# A minibinder against a DUF86 domain-containing protein

The target was a DUF86 domain-containing protein from Arcobacteraceae.

Target sequence: MSENKFDAMQFSEILKDTNFSDDISIKDIKLNDKDYLNKRFGIKRYLFNNILDSIETINFAFSSKIDSKIVQSSIYMNIMRVDEEFYKLKDDCEFEVLQKFDSEDLKFIREIRNLIEFNYEKIEHKDIYIIVKKVLPNIKNIIENID

Starting binder: MEEAKRVIREKVAAASSPAHALKVLSDMQEINDFMSENAVAATDSEEEIAYYEETKAEIKAFIHEVYDEVMS

The predicted pose of the binder on its target:
Amino acid sequence: MSENKFDAMQFSEILKDTNFSDDISIKDIKLNDKDYLNKRFGIKRYLFNNILDSIETINFAFSSKIDSKIVQSSIYMNIMRVDEEFYKLKDDCEFEVLQKFDSEDLKFIREIRNLIEFNYEKIEHKDIYIIVKKVLPNIKNIIENID
Amino acid sequence: MEEAKRVIREKVAAASSPAHALKVLSDMQEINDFMSENAVAATDSEEEIAYYEETKAEIKAFIHEVYDEVMS
């Protein structure tokens, strides 16, 4: 029998004893607020770096005006990468951060990502134009204003 | 596990707003990660580690379920 248990009962007891009515209560429960903030901020910064990298690549490829399969593939692959990074935020339960983004922008990226994977021929130039000139700039602006 | 799920729903239902409910869910997952990490660090038993990871995953899956309900 283990001395150091973690089970659903212990989890429920901690939740019962936790005051969720105030932001400060969770920070007071954590053993080290600086380490908590660094871990959480560092994880978010890493995920944002991948998103920003993908946006930069898409912008560069789109602005090249080179009509080639390689340039198109780079744009499409990076759109899928943006979608994957937002999925990782949801999967990691980063719900507060995710809420800062426009849900319609994320939905549109997901729709285009699904077309890239399953219905490649249905992607229209106007869809890519909207992503590059409207959706991605809005996402980038939101990321750059998160402190 | 049923008690943990009941408490999760109770605390989320007591939230003052949908935005507050999302913060509560995020904080609950932080607690889940913290408790699992400490328990894993305190043992060399592969069986116990597997149990702790399974418990963490089940709680996380339920947190996602409640998140989807809040967002619906």

Nothing was measured in the laboratory; all structures and effects on binding are model predictions.

## Helix 1 and the ends of helix 2

The first trial, A19→R/K23→R, left the modelled interaction about as strong as in the starting design, which remained the current lead. At the start of helix 2, both arginines formed salt bridges with target E96, and R23 paired with target D22 where the lysine had paired with D23. R19 also came near the like charge of target K100, possibly offsetting any gain.

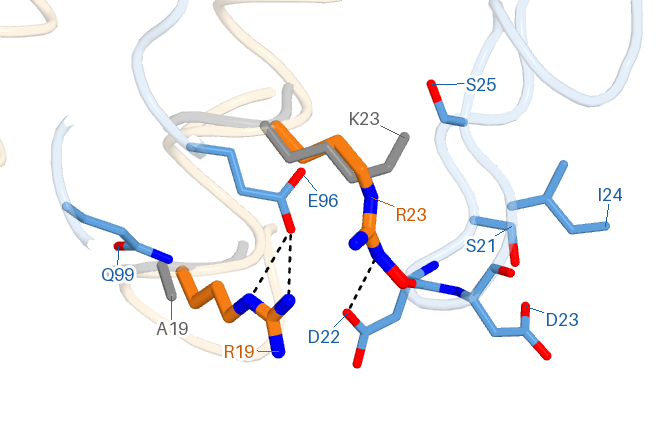
A19→R/K23→R near target D22, D23, E96 and Q99, with old side chains gray, new ones orange and target residues blue. Each close-up shows one of several predicted models, with close polar atoms joined by dashes; the text goes by what most predictions agree on, which may be fewer bonds.

I8→L performed much like the current lead in silico and was not kept. The helix 1 isoleucine had rested against target F11, whereas leucine only grazed F11 and L15, so a snug fit here seemed dispensable.

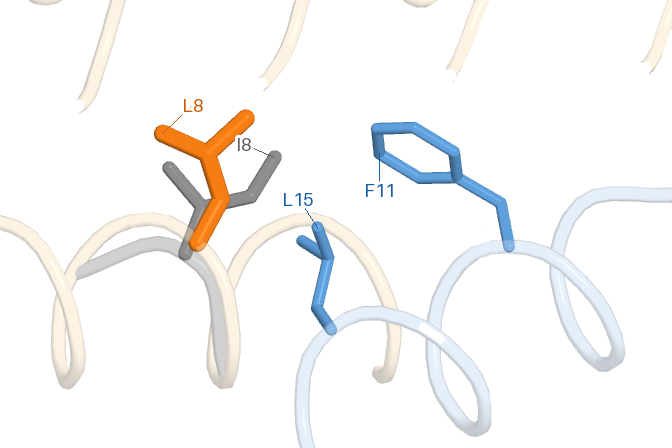
I8→L beside target F11 and L15.

With A39→I, the modelled interface deteriorated sharply. The alanine, late in helix 2, had lain against target F6, and the variant could not be placed reliably on the target. A larger, β-branched side chain may have been too much for this spot.

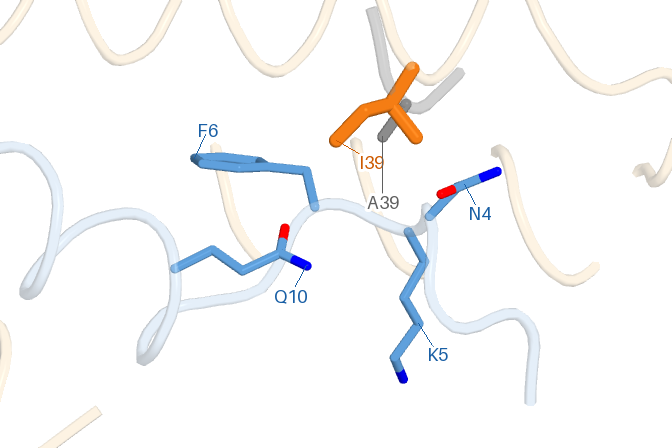
A39→I near target N4, K5, F6 and Q10.

I8→G/E48→M was expected to be a weaker binder, and its binding mode was uncertain. Glycine removed the side chain that had met target F11 and may have loosened helix 1. E48, in helix 3, had made no lasting target contact, but its substitution could also have contributed.

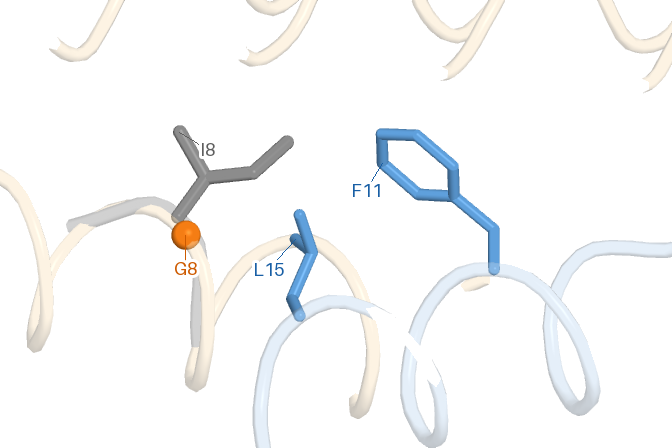
I8→G beside target F11 and L15.

## The face of helix 2 and the end of helix 3

M28→I/F34→E made little difference to the modelled interface and was set aside. In the middle of helix 2, I28 kept the methionine's contacts with target L15 and F20 and added F11. E34 gave up the phenylalanine's packing on target L31 and merely brushed K30. The gain and loss may have cancelled.

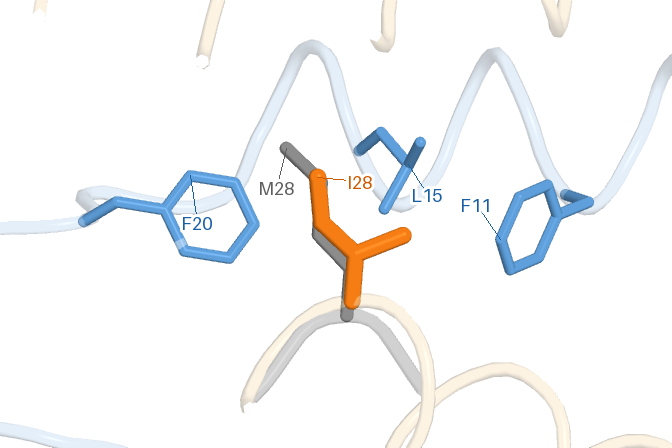
M28→I among target F11, L15 and F20.

L22→E/N32→H/S36→A/Y67→L underperformed by a wide margin in silico, with no dependable docked structure. All four original residues had touched target phenylalanines: L22 and Y67 met F95, N32 met F11, and S36 met F6. Putting a charge beside F95 was a plausible cause, though no substitution was tested alone.

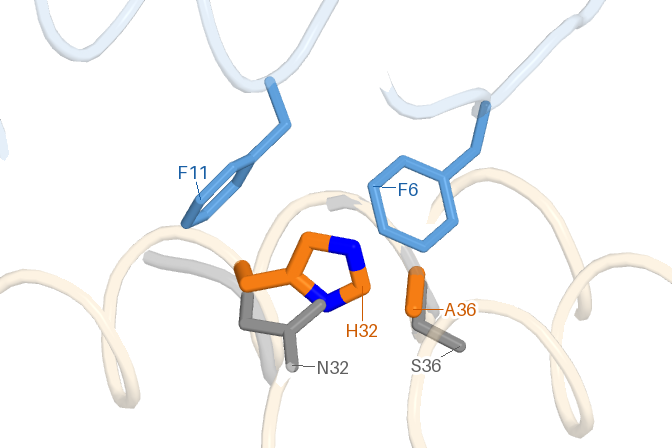
N32→H/S36→A near target F6 and F11, with the variant laid onto the earlier design's pose.

After V24→L/D68→E, the modelled interaction was essentially unchanged, and the current lead stayed. Both conservative substitutions preserved their roles: L24 lay against target F20, and E68, near the end of helix 3, retained the salt bridge to target K90.

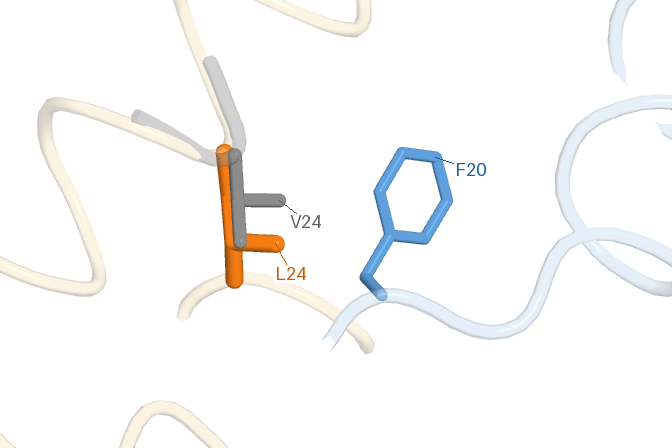
V24→L beside target F20.

The modelled interaction got weaker with Y67→W/D68→Q. Tryptophan covered target K90 and F95 as tyrosine had, while neutral Q68 lost the salt bridge to K90 and found no stable partner. Either the missing charge or the bulkier ring could have been responsible.

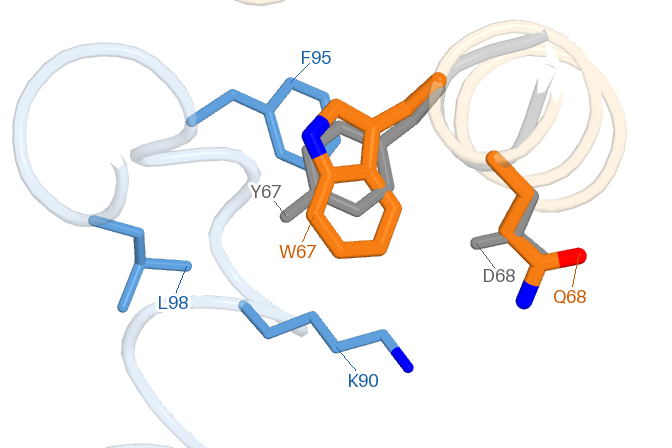
Y67→W/D68→Q near target K90, F95 and L98.

A19→G/S26→V/E37→K/E48→N underperformed in silico and yielded no trustworthy pose. Valine lacked the hydroxyl with which S26 could hydrogen-bond to the backbone of target C93. A19 had only skimmed target Q99, and E37 and E48 had no consistent partners, so S26 was a suspect, although effects on the binder's own fold could not be excluded.

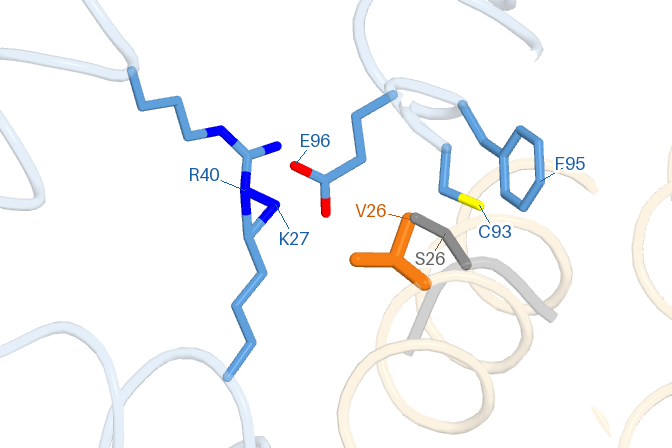
S26→V near target R40, C93, F95 and E96.

## The middle and far end of helix 2

With E30→P/F34→N, the modelled interface improved, and this variant became the current lead. E30 had formed salt bridges with target K30 and R40; proline instead packed against target I26, Y36 and R40. N34 replaced the aromatic contact with target L31 by light touches on L31, N32, D33 and Y36.

Proline usually strains a helix, but its compact ring may have suited this surface better than a carboxylate. Neither substitution could be credited alone. The bridge from binder D68 to target K90 also disappeared, suggesting that it was not essential.

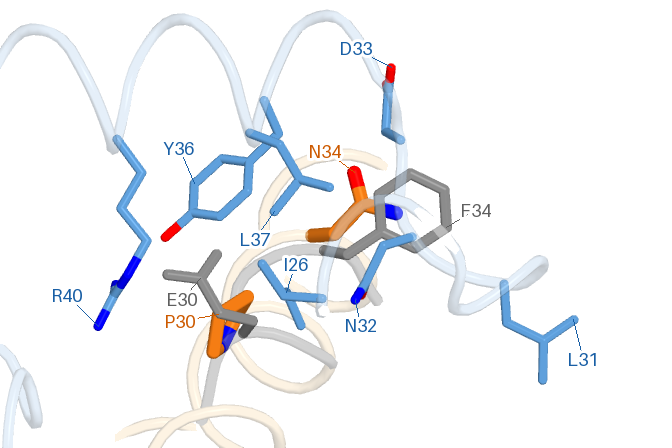
E30→P/F34→N near target I26, L31, Y36 and R40.

D27→L was expected to be a much stronger binder and took over as the current lead. The aspartate had sat against target F20, I26 and I29, close to the like charge of E96. Leucine kept those three packing partners and added target I24 and S25. It probably succeeded by filling a nonpolar site while removing both charge repulsion and the cost of stripping water from a carboxylate.

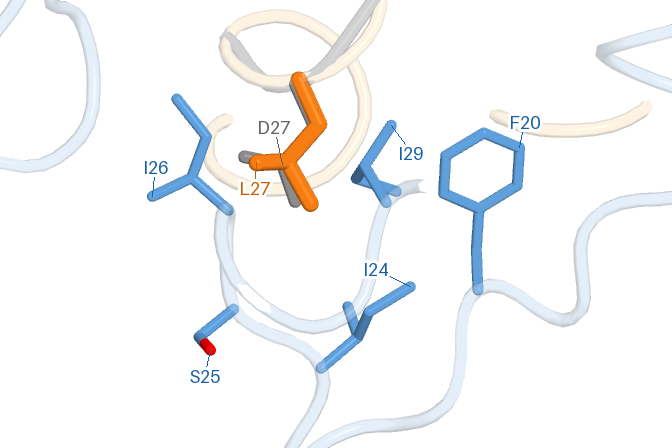
D27→L among target F20, I24, S25, I26 and I29.

A39→G made the modelled interaction much weaker. Alanine had touched target K5 and F6, but glycine held no persistent contact, and the binder's first few residues lost their packing on target A8 and M9. Since isoleucine had also fared badly, this position appeared to need a small side chain that still supported the helix.

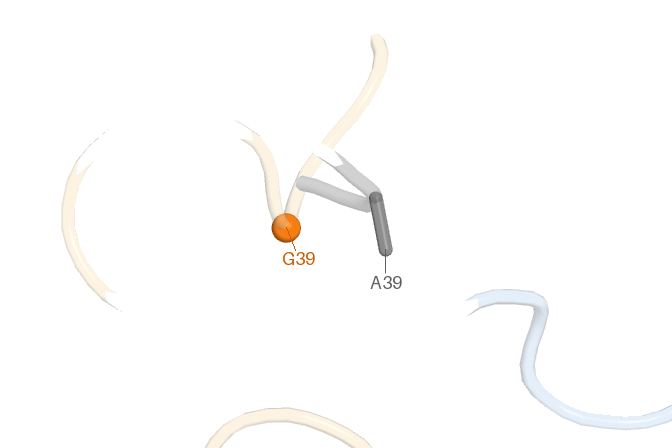
A39→G, with the old binder laid onto the new pose and no target residue near enough to draw.

Q29→Y neither outperformed nor underperformed the current lead in silico and was not adopted. Tyrosine kept the glutamine's contact with target C93 and reached R40, but that extra surface apparently added little.

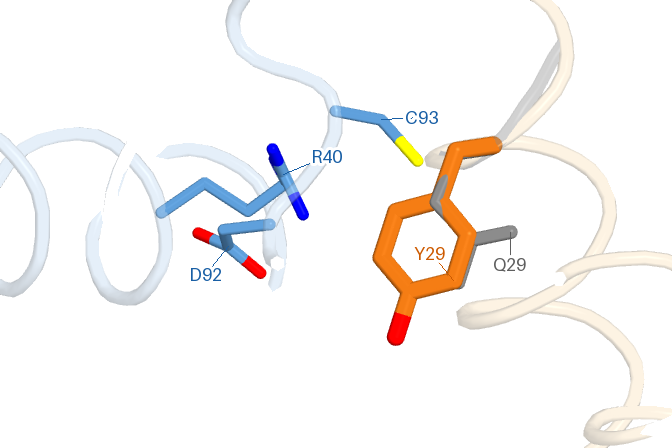
Q29→Y near target R40, D92 and C93.

A19→P/M28→I/Q29→Y/N32→L outperformed the current lead in silico and replaced it. I28 touched target F11, L15 and F20, where methionine in that lead had touched only L15. L32 extended the asparagine's contact with target F11 to F6, and Y29 spanned target R40, D92 and C93. P19, like alanine, scarcely reached target Q99, though proline can suit the start of a helix.

Fuller nonpolar coverage of the target's phenylalanines was a likely explanation. However, M28→I and Q29→Y had each appeared in a neutral trial, so the gain could have come from the other two substitutions or from the combination.

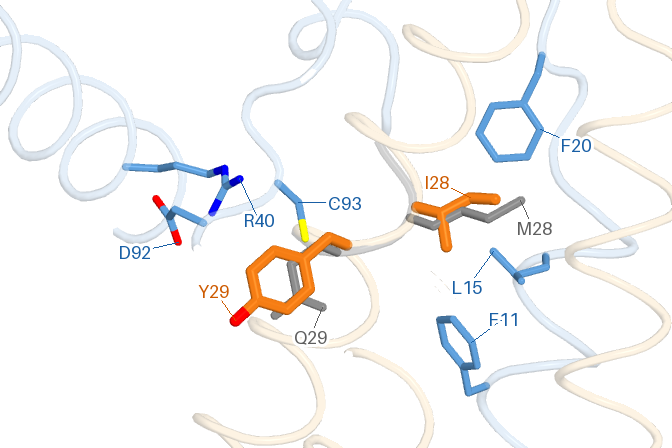
M28→I/Q29→Y near target F11, L15, F20, R40, D92 and C93.

Under L32→I, the modelled interface held steady, and leucine was retained. Isoleucine met the same target rings, F6 and F11, suggesting that either branching pattern fitted.

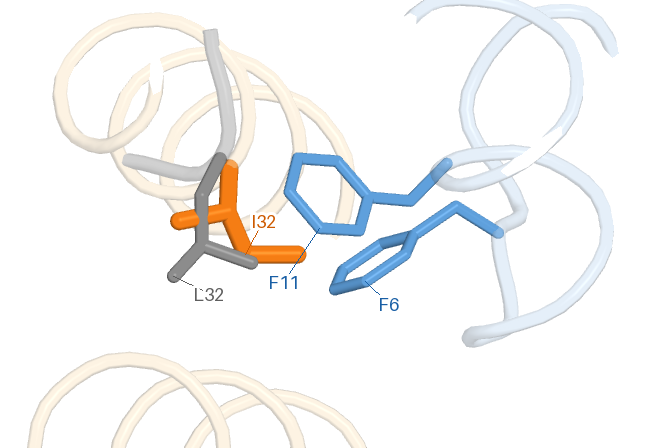
L32→I beside target F6 and F11.

## The rim of the interface

E3→Y/K11→L/V24→L/D33→N was expected to be a weaker binder. In helix 1, Y3 added packing on target S12 but lost the glutamate's salt bridge to K16. L11 packed on target L15 and F20 but could not reproduce the lysine's hydrogen bonds to the backbone of L15 and T18. L24 still touched target F20, and N33 still hydrogen-bonded to target Y36. The polar losses in helix 1 were therefore the likelier cause, although neither was isolated.

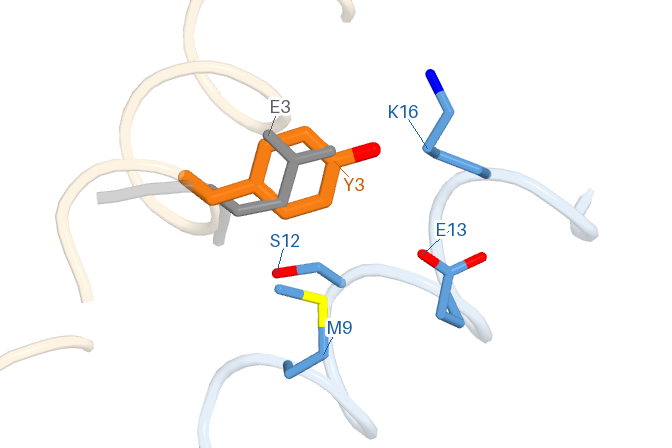
E3→Y near target M9, S12, E13 and K16.

K23→R/Y67→A left the modelled interaction at about the same strength and was not carried forward. R23 exchanged the lysine's hydrogen bonds to the backbone of target D22 and I24 for a salt bridge with E96. A67 lost the tyrosine's contact with target K90 but still touched F95, suggesting that a large ring was not required there.

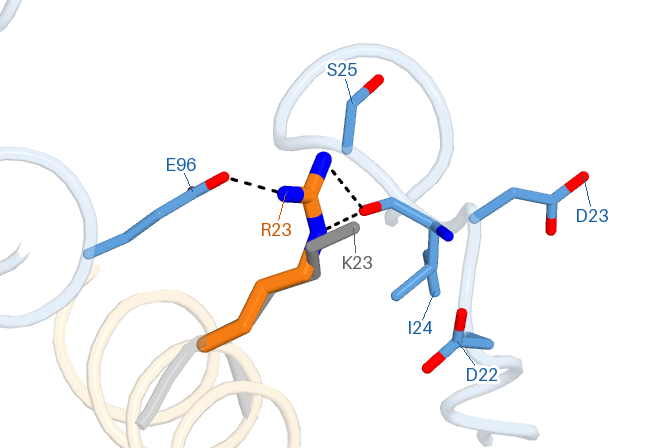
K23→R near target D22, I24 and E96.

## The interface as a whole

The best design carried A19→P/D27→L/M28→I/Q29→Y/E30→P/N32→L/F34→N. It had a confidently modelled interface and was expected to be a far stronger binder than the starting design.

Final binder: MEEAKRVIREKVAAASSPPHALKVLSLIYPILDNMSENAVAATDSEEEIAYYEETKAEIKAFIHEVYDEVMS

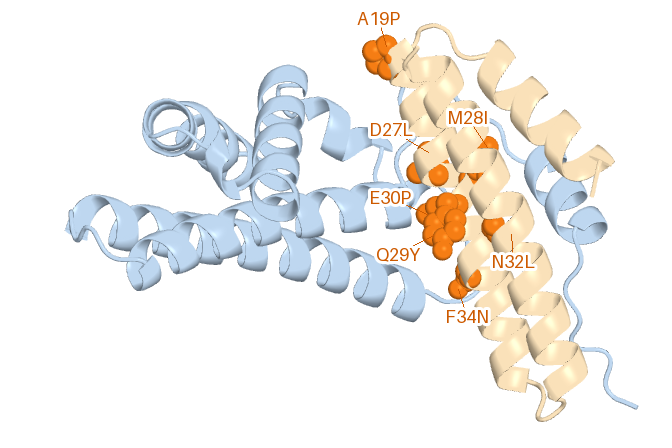
The final complex, with the target pale blue, the binder pale orange and side chains that differ from the start as orange spheres.

The predictions favored a largely nonpolar face on binder helix 2. The clearest preference was for leucine over aspartate at position 27, against target F20, I24, I26 and I29. Binder I28, I31, M35 and leucine or isoleucine at 32 covered the patch around target F6, F11 and L15, while L22, L25, I63 and H64 surrounded target F95. P30 with N34 was favored as a pair, and position 39 did best with alanine, both glycine and isoleucine being strongly disfavored.

At the rim, the predictions supported keeping binder E3 opposite target K16 and binder K11 against the target backbone, though that evidence came from combined substitutions. Extra salt bridges from binder positions 19 and 23 brought no clear benefit. The modelled results argued against an acid at binder position 27 and, more tentatively, against an acid at 22, glycine at 8 or loss of the hydroxyl at 26.